Fitting a nanobody to a halobacterial output domain

A surface that mixes oily side chains with charged ones sets a binder two tasks: cover the nonpolar groups snugly, and leave each nearby charge with either water or a partner. The site here, on a halobacterial output domain-containing protein from Natrialba, is such a surface, with leucines and isoleucines among several aspartates and an arginine. Nothing was tested at the bench, so every structure and every effect on binding is a model's prediction.

The target sequence: MDSELGQQKNARTASSTTVHREFELSRSASLAAIETVATAADCDPTELVPLYEVIDPDALDALFGSQSDLADPETRISFGYEGFSVIMARHGQKLTVKASQQAE

The starting nanobody: QVQLQESGGGLVQAGGSLRLSCAASAAVSSFSYVGWYRQAPGKERAAAAAALGGITVYAADSVKGRFTISRDNAKNTVYLQMNSLKPEDTAVYYCAALTRYDKSRPYWGQGTQVTVSS

Structure prediction before any mutation:
Amino acid sequence: MDSELGQQKNARTASSTTVHREFELSRSASLAAIETVATAADCDPTELVPLYEVIDPDALDALFGSQSDLADPETRISFGYEGFSVIMARHGQKLTVKASQQAE
Amino acid sequence: QVQLQESGGGLVQAGGSLRLSCAASAAVSSFSYVGWYRQAPGKERAAAAAALGGITVYAADSVKGRFTISRDNAKNTVYLQMNSLKPEDTAVYYCAALTRYDKSRPYWGQGTQVTVSS
Repeated sequence: MDSELGQQKNARTASSTTVHREFELSRSASLAAIETVATAADCDPTELVPLYEVIDPDALDALFGSQSDLADPETRISFGYEGFSVIMARHGQKLTVKASQQAE
Repeated sequence: QVQLQESGGGLVQAGGSLRLSCAASAAVSSFSYVGWYRQAPGKERAAAAAALGGITVYAADSVKGRFTISRDNAKNTVYLQMNSLKPEDTAVYYCAALTRYDKSRPYWGQGTQVTVSS
């Protein structure tokens, strides 16, 4: 971790099996999911199975998008990706993404 | 271009089940997204459950495990199976879809009323 820990916007533990991130709604929801899971898996995002093999990334973006007719201010979903349970929630103008390693 | 028409709503007692239908004027196999939305009295319309590709996801924890989305390509219809209904499920239910050919243009149905009595 960098020496400026008190200024971090996102709180997470290195090598954690659970990562919780917060994003602005201008950020694509599909990319937010990929970045959060890559962090939880401690790998480069390009090493992950392409998200479209699991869930339609354009549809995910439409569900959470700030300017989509489909979006609403309070939306929460979950799905499995790369062995993680991914929970995504919109609360007003923020998107949160939590990736937790699935129990076997 | 795509028309959606819901049916199957009505009055049901708590603990009961209903299956809503969403008949489409385009092939349902072309839908990359199907969502079921609901608007309860005095509330804004909100997502309840969606199918993103072949996966049902739940926008509301209160419907998890009780609602299931399925498709019948031969009948060109999307279904919402609602089980173990509760009075708080009372709402107007709408289906919405995106096609894989124009993901910027959502299509909406007209809505069907579901009323769950205790």

Numbering runs sequentially along each chain, with no antibody scheme. Each design mutates the incumbent, the best binder so far, and is compared with it.

The first design is Y33W, in CDR1, where the binder's Tyr33 rests against the target's Leu63 and Leu70. For Y33W, predicted binding is lower. No reliable pose emerges, though the larger indole may simply not fit between the leucines.

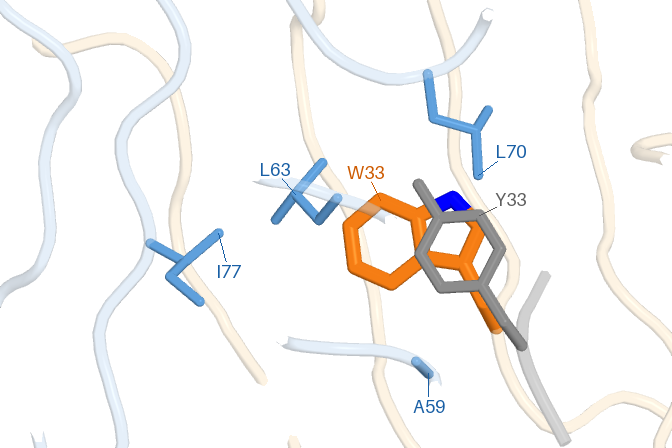
Y33W near the target's Leu63 and Leu70, with the old side chain gray, the new one orange and target residues blue. Here and below, any dashes link polar atoms that lie close in one sampled model; only those that persist from model to model count as bonds in the text.

L52T+L98W changes two binder leucines: Leu52 in CDR2 covers the target's Ile55, Ala59 and Leu60, while Leu98 in CDR3 meets its Ala62 and Leu70. The pair probably impairs modelled binding. The pose is uncertain, and either lost nonpolar surface or added bulk could be responsible.

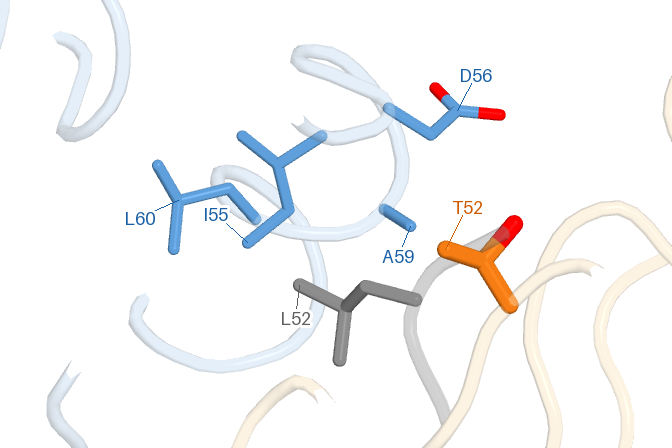
L52T, overlaid on the earlier pose, near the target's Ile55, Ala59 and Leu60.

L52I+Y58W swaps the same leucine for its isomer and enlarges CDR2's Tyr58, which grazes the target's Arg76 and Ile77. By the model's reckoning, this variant is about as good a binder as the incumbent. With no dependable pose, contacts cannot explain the tie.

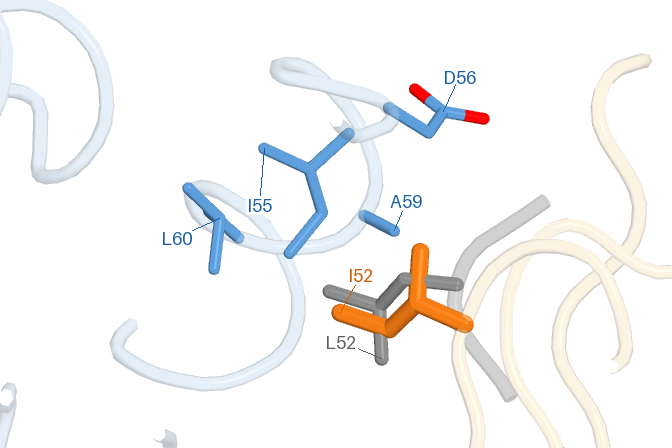
L52I near the target's Ile55, Ala59 and Leu60.

S32E alters a CDR1 serine that brushes the target's Asp56 and Ala59. It seems to leave predicted affinity intact. The glutamate only skims Ala59, and new contacts elsewhere, along the target's strand from Thr75 to Ser78, bring no net gain.

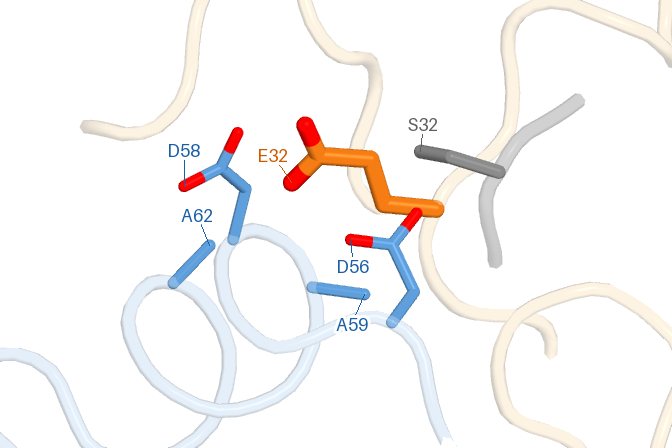
S32E near the target's Asp56, Asp58 and Ala59.

A96M lengthens a CDR3 alanine that lightly touches the target's Leu70. As a result, computed affinity decreases. The model cannot place the binder with confidence; there may be little room beside that leucine.

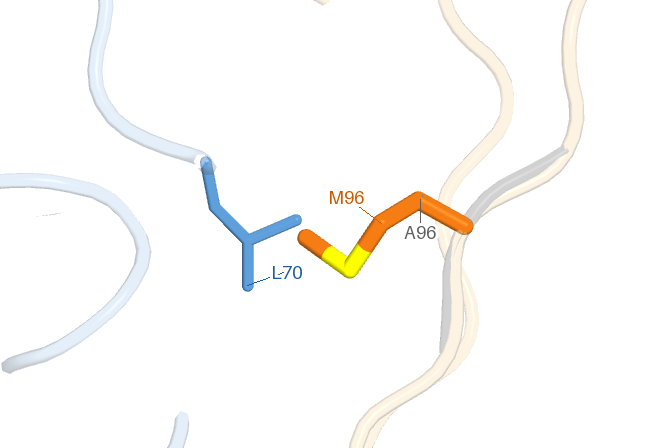
A96M, overlaid on the earlier pose, near the target's Leu70.

L52Y+Y58F puts a ring where the binder meets the target's Ile55, Ala59 and Leu60, and removes the hydroxyl from the tyrosine near its Arg76. Taken together, the mutations appear to disfavor binding in the model. No trustworthy pose results, and their effects cannot be separated.

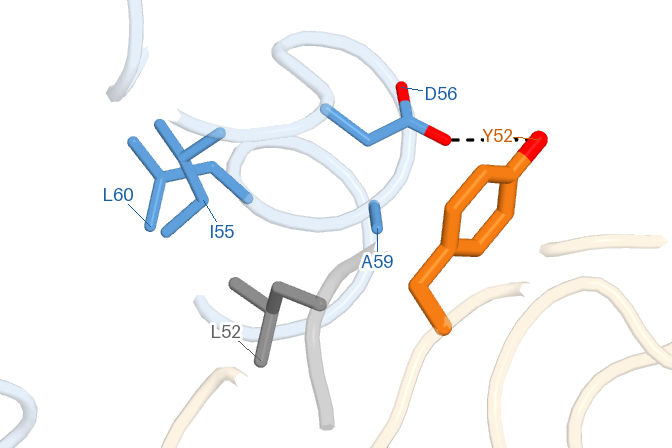
L52Y near the target's Ile55, Ala59 and Leu60.

L52Y+A96V combines that ring with a valine replacing the alanine by the target's Leu70. For this pair, predicted binding is lower, again without a firm pose. Tyr52 is shared with the previous design, hinting at crowding, but is never tried alone.

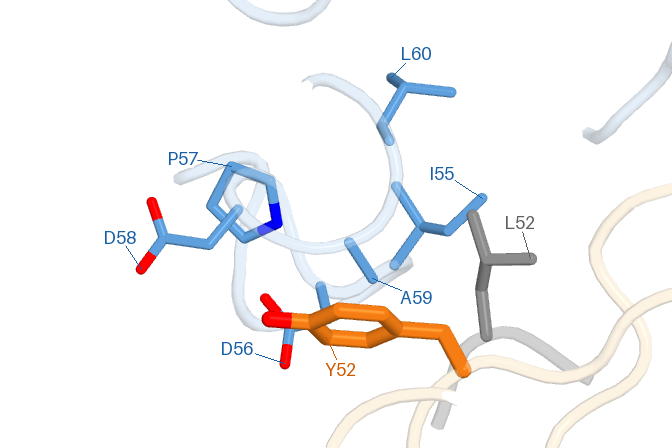
L52Y, overlaid on the earlier pose, beside the target's stretch from Ile55 to Leu60.

Y58V shrinks the binder tyrosine that grazes the target's Arg76 and Ile77. It probably makes no difference to modelled binding. Valine touches both just as faintly, suggesting the ring contributes little.

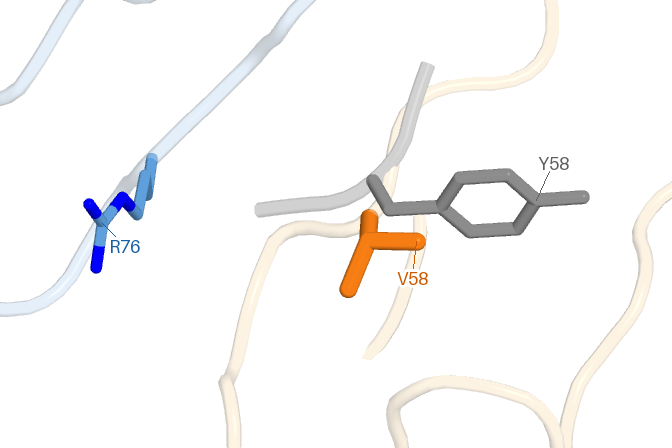
Y58V near the target's Arg76.

T56E+Y58D adds two acids to CDR2, replacing a threonine with no lasting target contact and that same tyrosine. By the model's reckoning, this variant is a far stronger binder, and it becomes the incumbent. The binder's Asp58 lies against the target's Arg76, forming a salt bridge and a backbone-to-backbone hydrogen bond, while Glu56 merely brushes the target's Ile77. The binder's Leu52 and Ile55 also take over from its Val57 in covering Ile77. Pairing the arginine plausibly anchors the loop, although the two mutations arrive together.

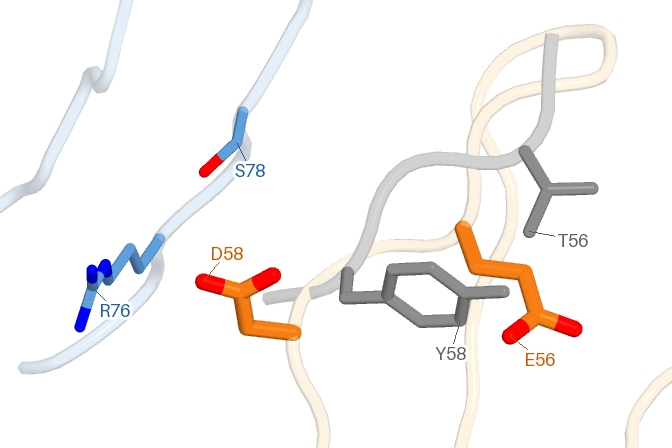
T56E+Y58D near the target's Arg76 and Ser78.

S32G+L98A trims the binder's serine near the target's Asp56 and Ala59, and its leucine against the target's Leu70. This seems to diminish predicted affinity sharply. Ala98 hardly reaches Leu70, and a new salt bridge from the binder's Arg45 to the target's Asp69 does not compensate. Lost packing is a likely cause, though glycine may also loosen CDR1.

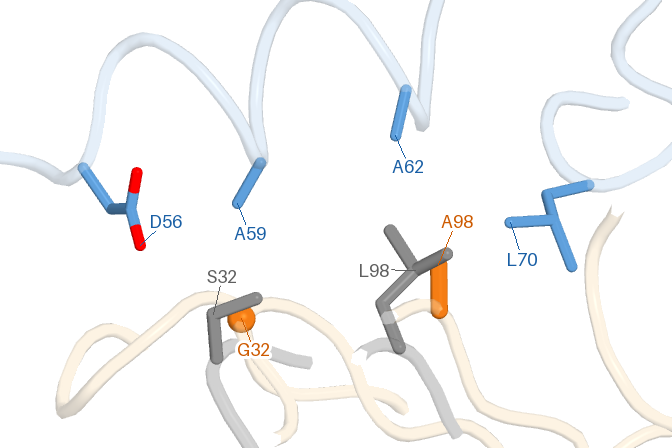
S32G+L98A near the target's Asp56, Ala59, Ala62 and Leu70.

Y33H revisits the binder tyrosine lying on the target's Leu63 and Leu70. As a result, computed affinity decreases steeply. Histidine keeps Leu70 but loses Leu63. Since tryptophan also fares worse, the spot seems to suit a ring of tyrosine's size and character.

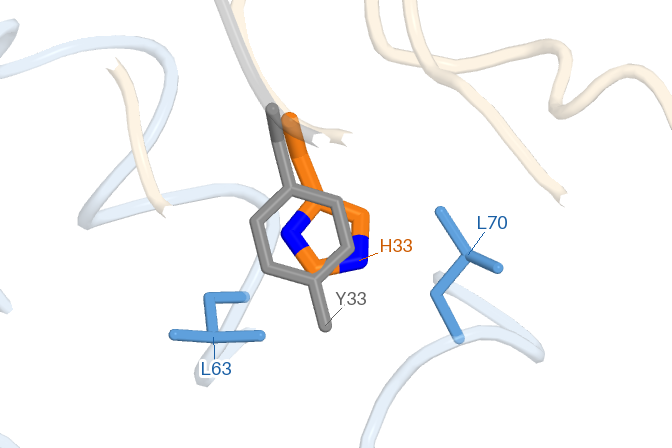
Y33H near the target's Leu63 and Leu70.

L52I now comes alone, at a leucine covering the target's Ile55, Ala59, Leu60 and Ile77. Taken on its own, it appears to favor binding in the model, and joins the two acids in the incumbent. Isoleucine keeps all those contacts and adds the target's Asp56. Branching nearer the backbone may fit this patch better; the earlier tie involved different residues at binder positions 56 and 58.

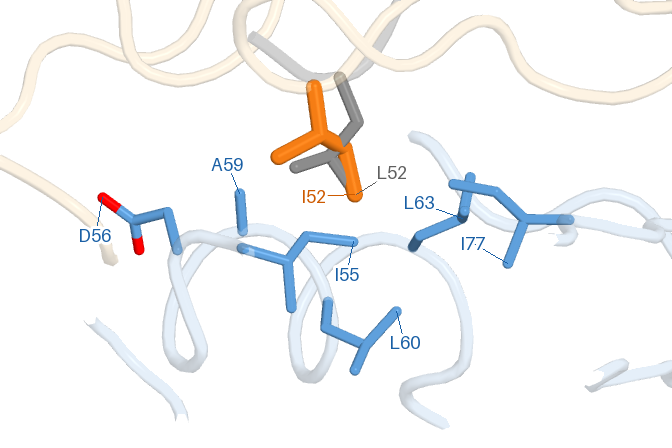
L52I near the target's Ile55, Asp56, Ala59, Leu60 and Ile77.

R105K changes a CDR3 arginine with no persistent target contact. For R105K, predicted binding is steady. Lysine keeps the charge and likewise stays clear of the target.

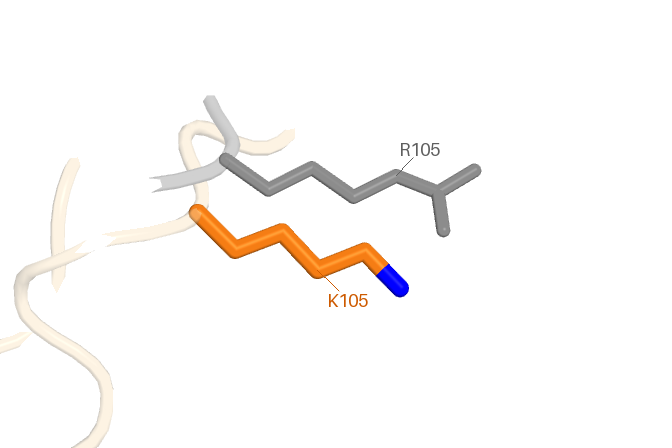
R105K, with no target residue close enough to draw.

I52N+A96I makes the binder residue over the target's Ile55, Leu60 and Ile77 polar, and enlarges the alanine beside its Leu70. The pair probably impairs modelled binding severely. No credible pose remains, and either an amide on a greasy patch or crowding at position 96 could explain it.

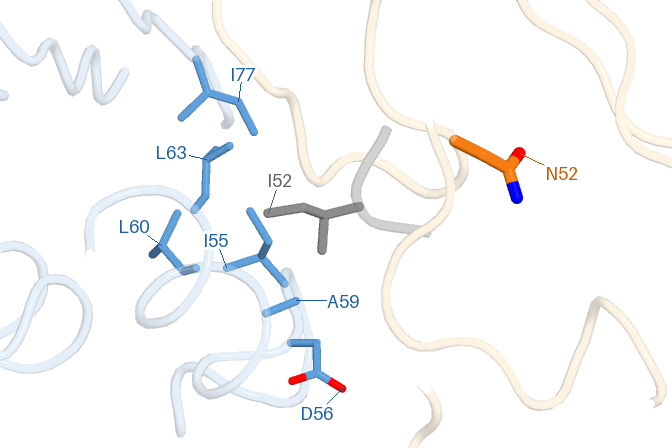
I52N, overlaid on the earlier pose, near the target's Ile55, Leu60 and Ile77.

D58Y restores tyrosine in place of the binder aspartate paired with the target's Arg76. By the model's reckoning, this variant is a far weaker binder than the incumbent. The ring leans on the target's Thr75 and Arg76, but the salt bridge and backbone bond to Arg76 vanish, and the binder's Ile52 and Ile55 leave Ile77. Glu56 is still present, which points to the aspartate as the main source of the earlier gain.

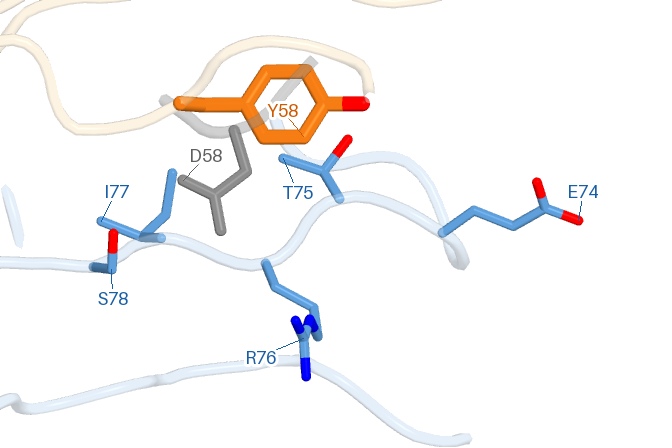
D58Y beside the target's Thr75, Arg76 and Ile77.

F31L replaces a CDR1 phenylalanine that makes no regular contact with the target. It seems to leave predicted affinity intact. Leucine makes none either, which likely explains the indifference.

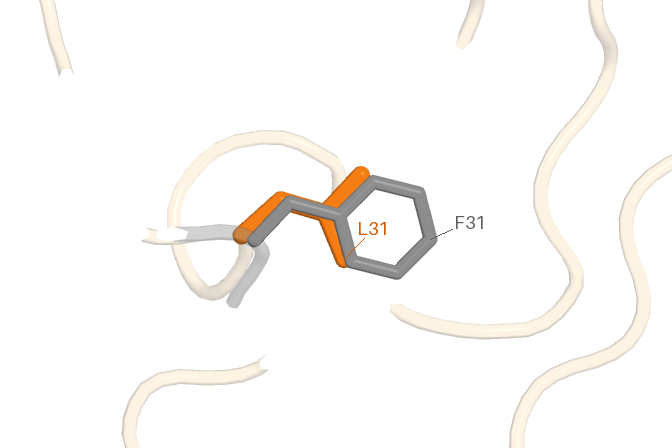
F31L, with no target residue within drawing range.

D58S puts a small neutral residue in place of the binder aspartate that bridges to the target's Arg76. As a result, computed affinity decreases, though less than with tyrosine. Serine retains the backbone bond and packing, losing only the salt bridge. Both charge and compactness therefore seem to count.

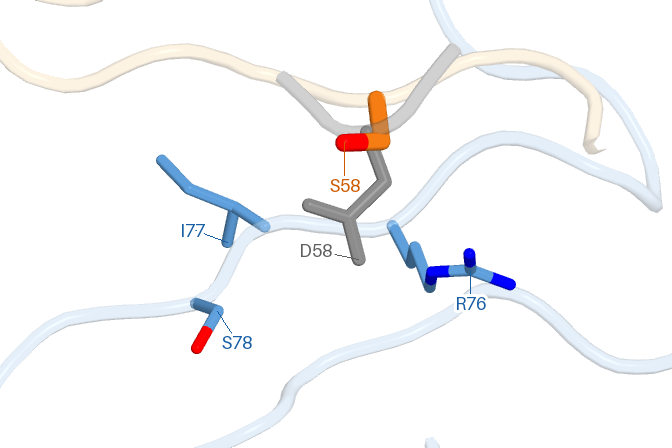
D58S near the target's Arg76, Ile77 and Ser78.

A96Y+K103R changes two CDR3 residues: the alanine by the target's Leu70 and a lysine salt-bridged to the target's Asp58. Taken together, they appear to disfavor binding strongly in the model. Arginine keeps the bridge, but the pose shifts: Tyr96 grazes the target's Gln67, and Leu70 loses its packing with the binder's Tyr33 and its hydrogen bond with Tyr37. Bulk at position 96 is the likelier culprit, as every enlargement there accompanies a loss, although only methionine is tried alone.

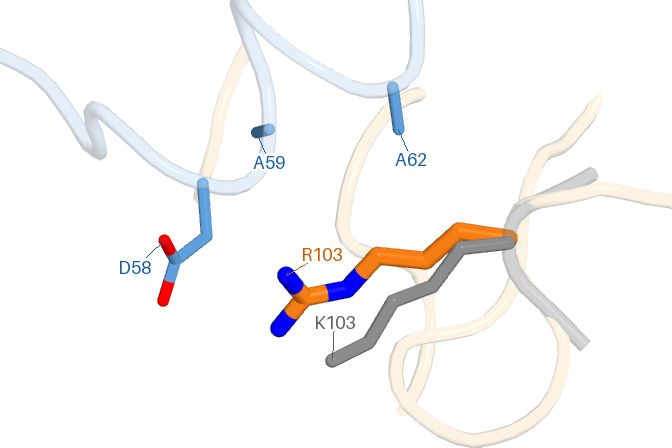
K103R near the target's Asp58, Ala59 and Ala62, with the old binder overlaid on the new pose.

The best design overall is L52I+T56E+Y58D, predicted to bind far better than the start, with a confidently modelled interface.

Its sequence: QVQLQESGGGLVQAGGSLRLSCAASAAVSSFSYVGWYRQAPGKERAAAAAAIGGIEVDAADSVKGRFTISRDNAKNTVYLQMNSLKPEDTAVYYCAALTRYDKSRPYWGQGTQVTVSS

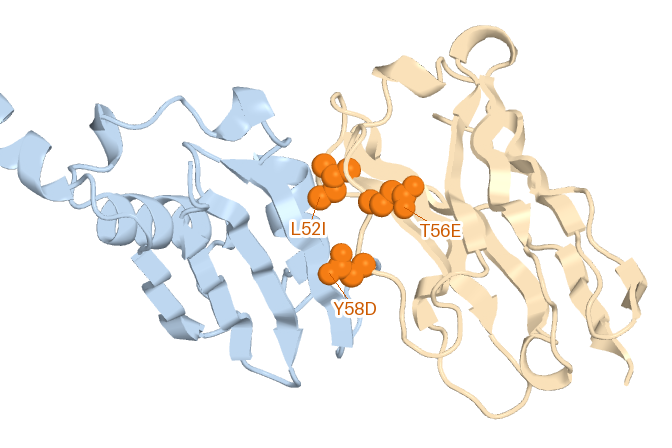
The whole final complex, target pale blue and binder pale orange, with side chains that differ from the start as orange spheres.

The predictions favor a binder that fits two nonpolar patches and pairs the charges beside them. The target's Leu70 is enclosed by the binder's Tyr33, Tyr37, Leu98 and Pro106, with Tyr37 also hydrogen bonding to its backbone. Keep tyrosine at 33, probably leucine at 98, and a small residue at 96. The patch around the target's Ile55, Leu60 and Ile77 prefers a branched aliphatic side chain at binder position 52, isoleucine being the best tried, supported by the binder's Ile55.

For the charges, the model favors aspartate at binder position 58 facing the target's Arg76, and the best design retains Lys103 opposite the target's Asp58. The substitutions tried at binder positions 31 and 105 matter little. The changes to avoid are a neutral residue at 58, especially a bulky one, extra bulk beside Leu70 and, more tentatively since they come only in pairs, polar or aromatic residues at 52.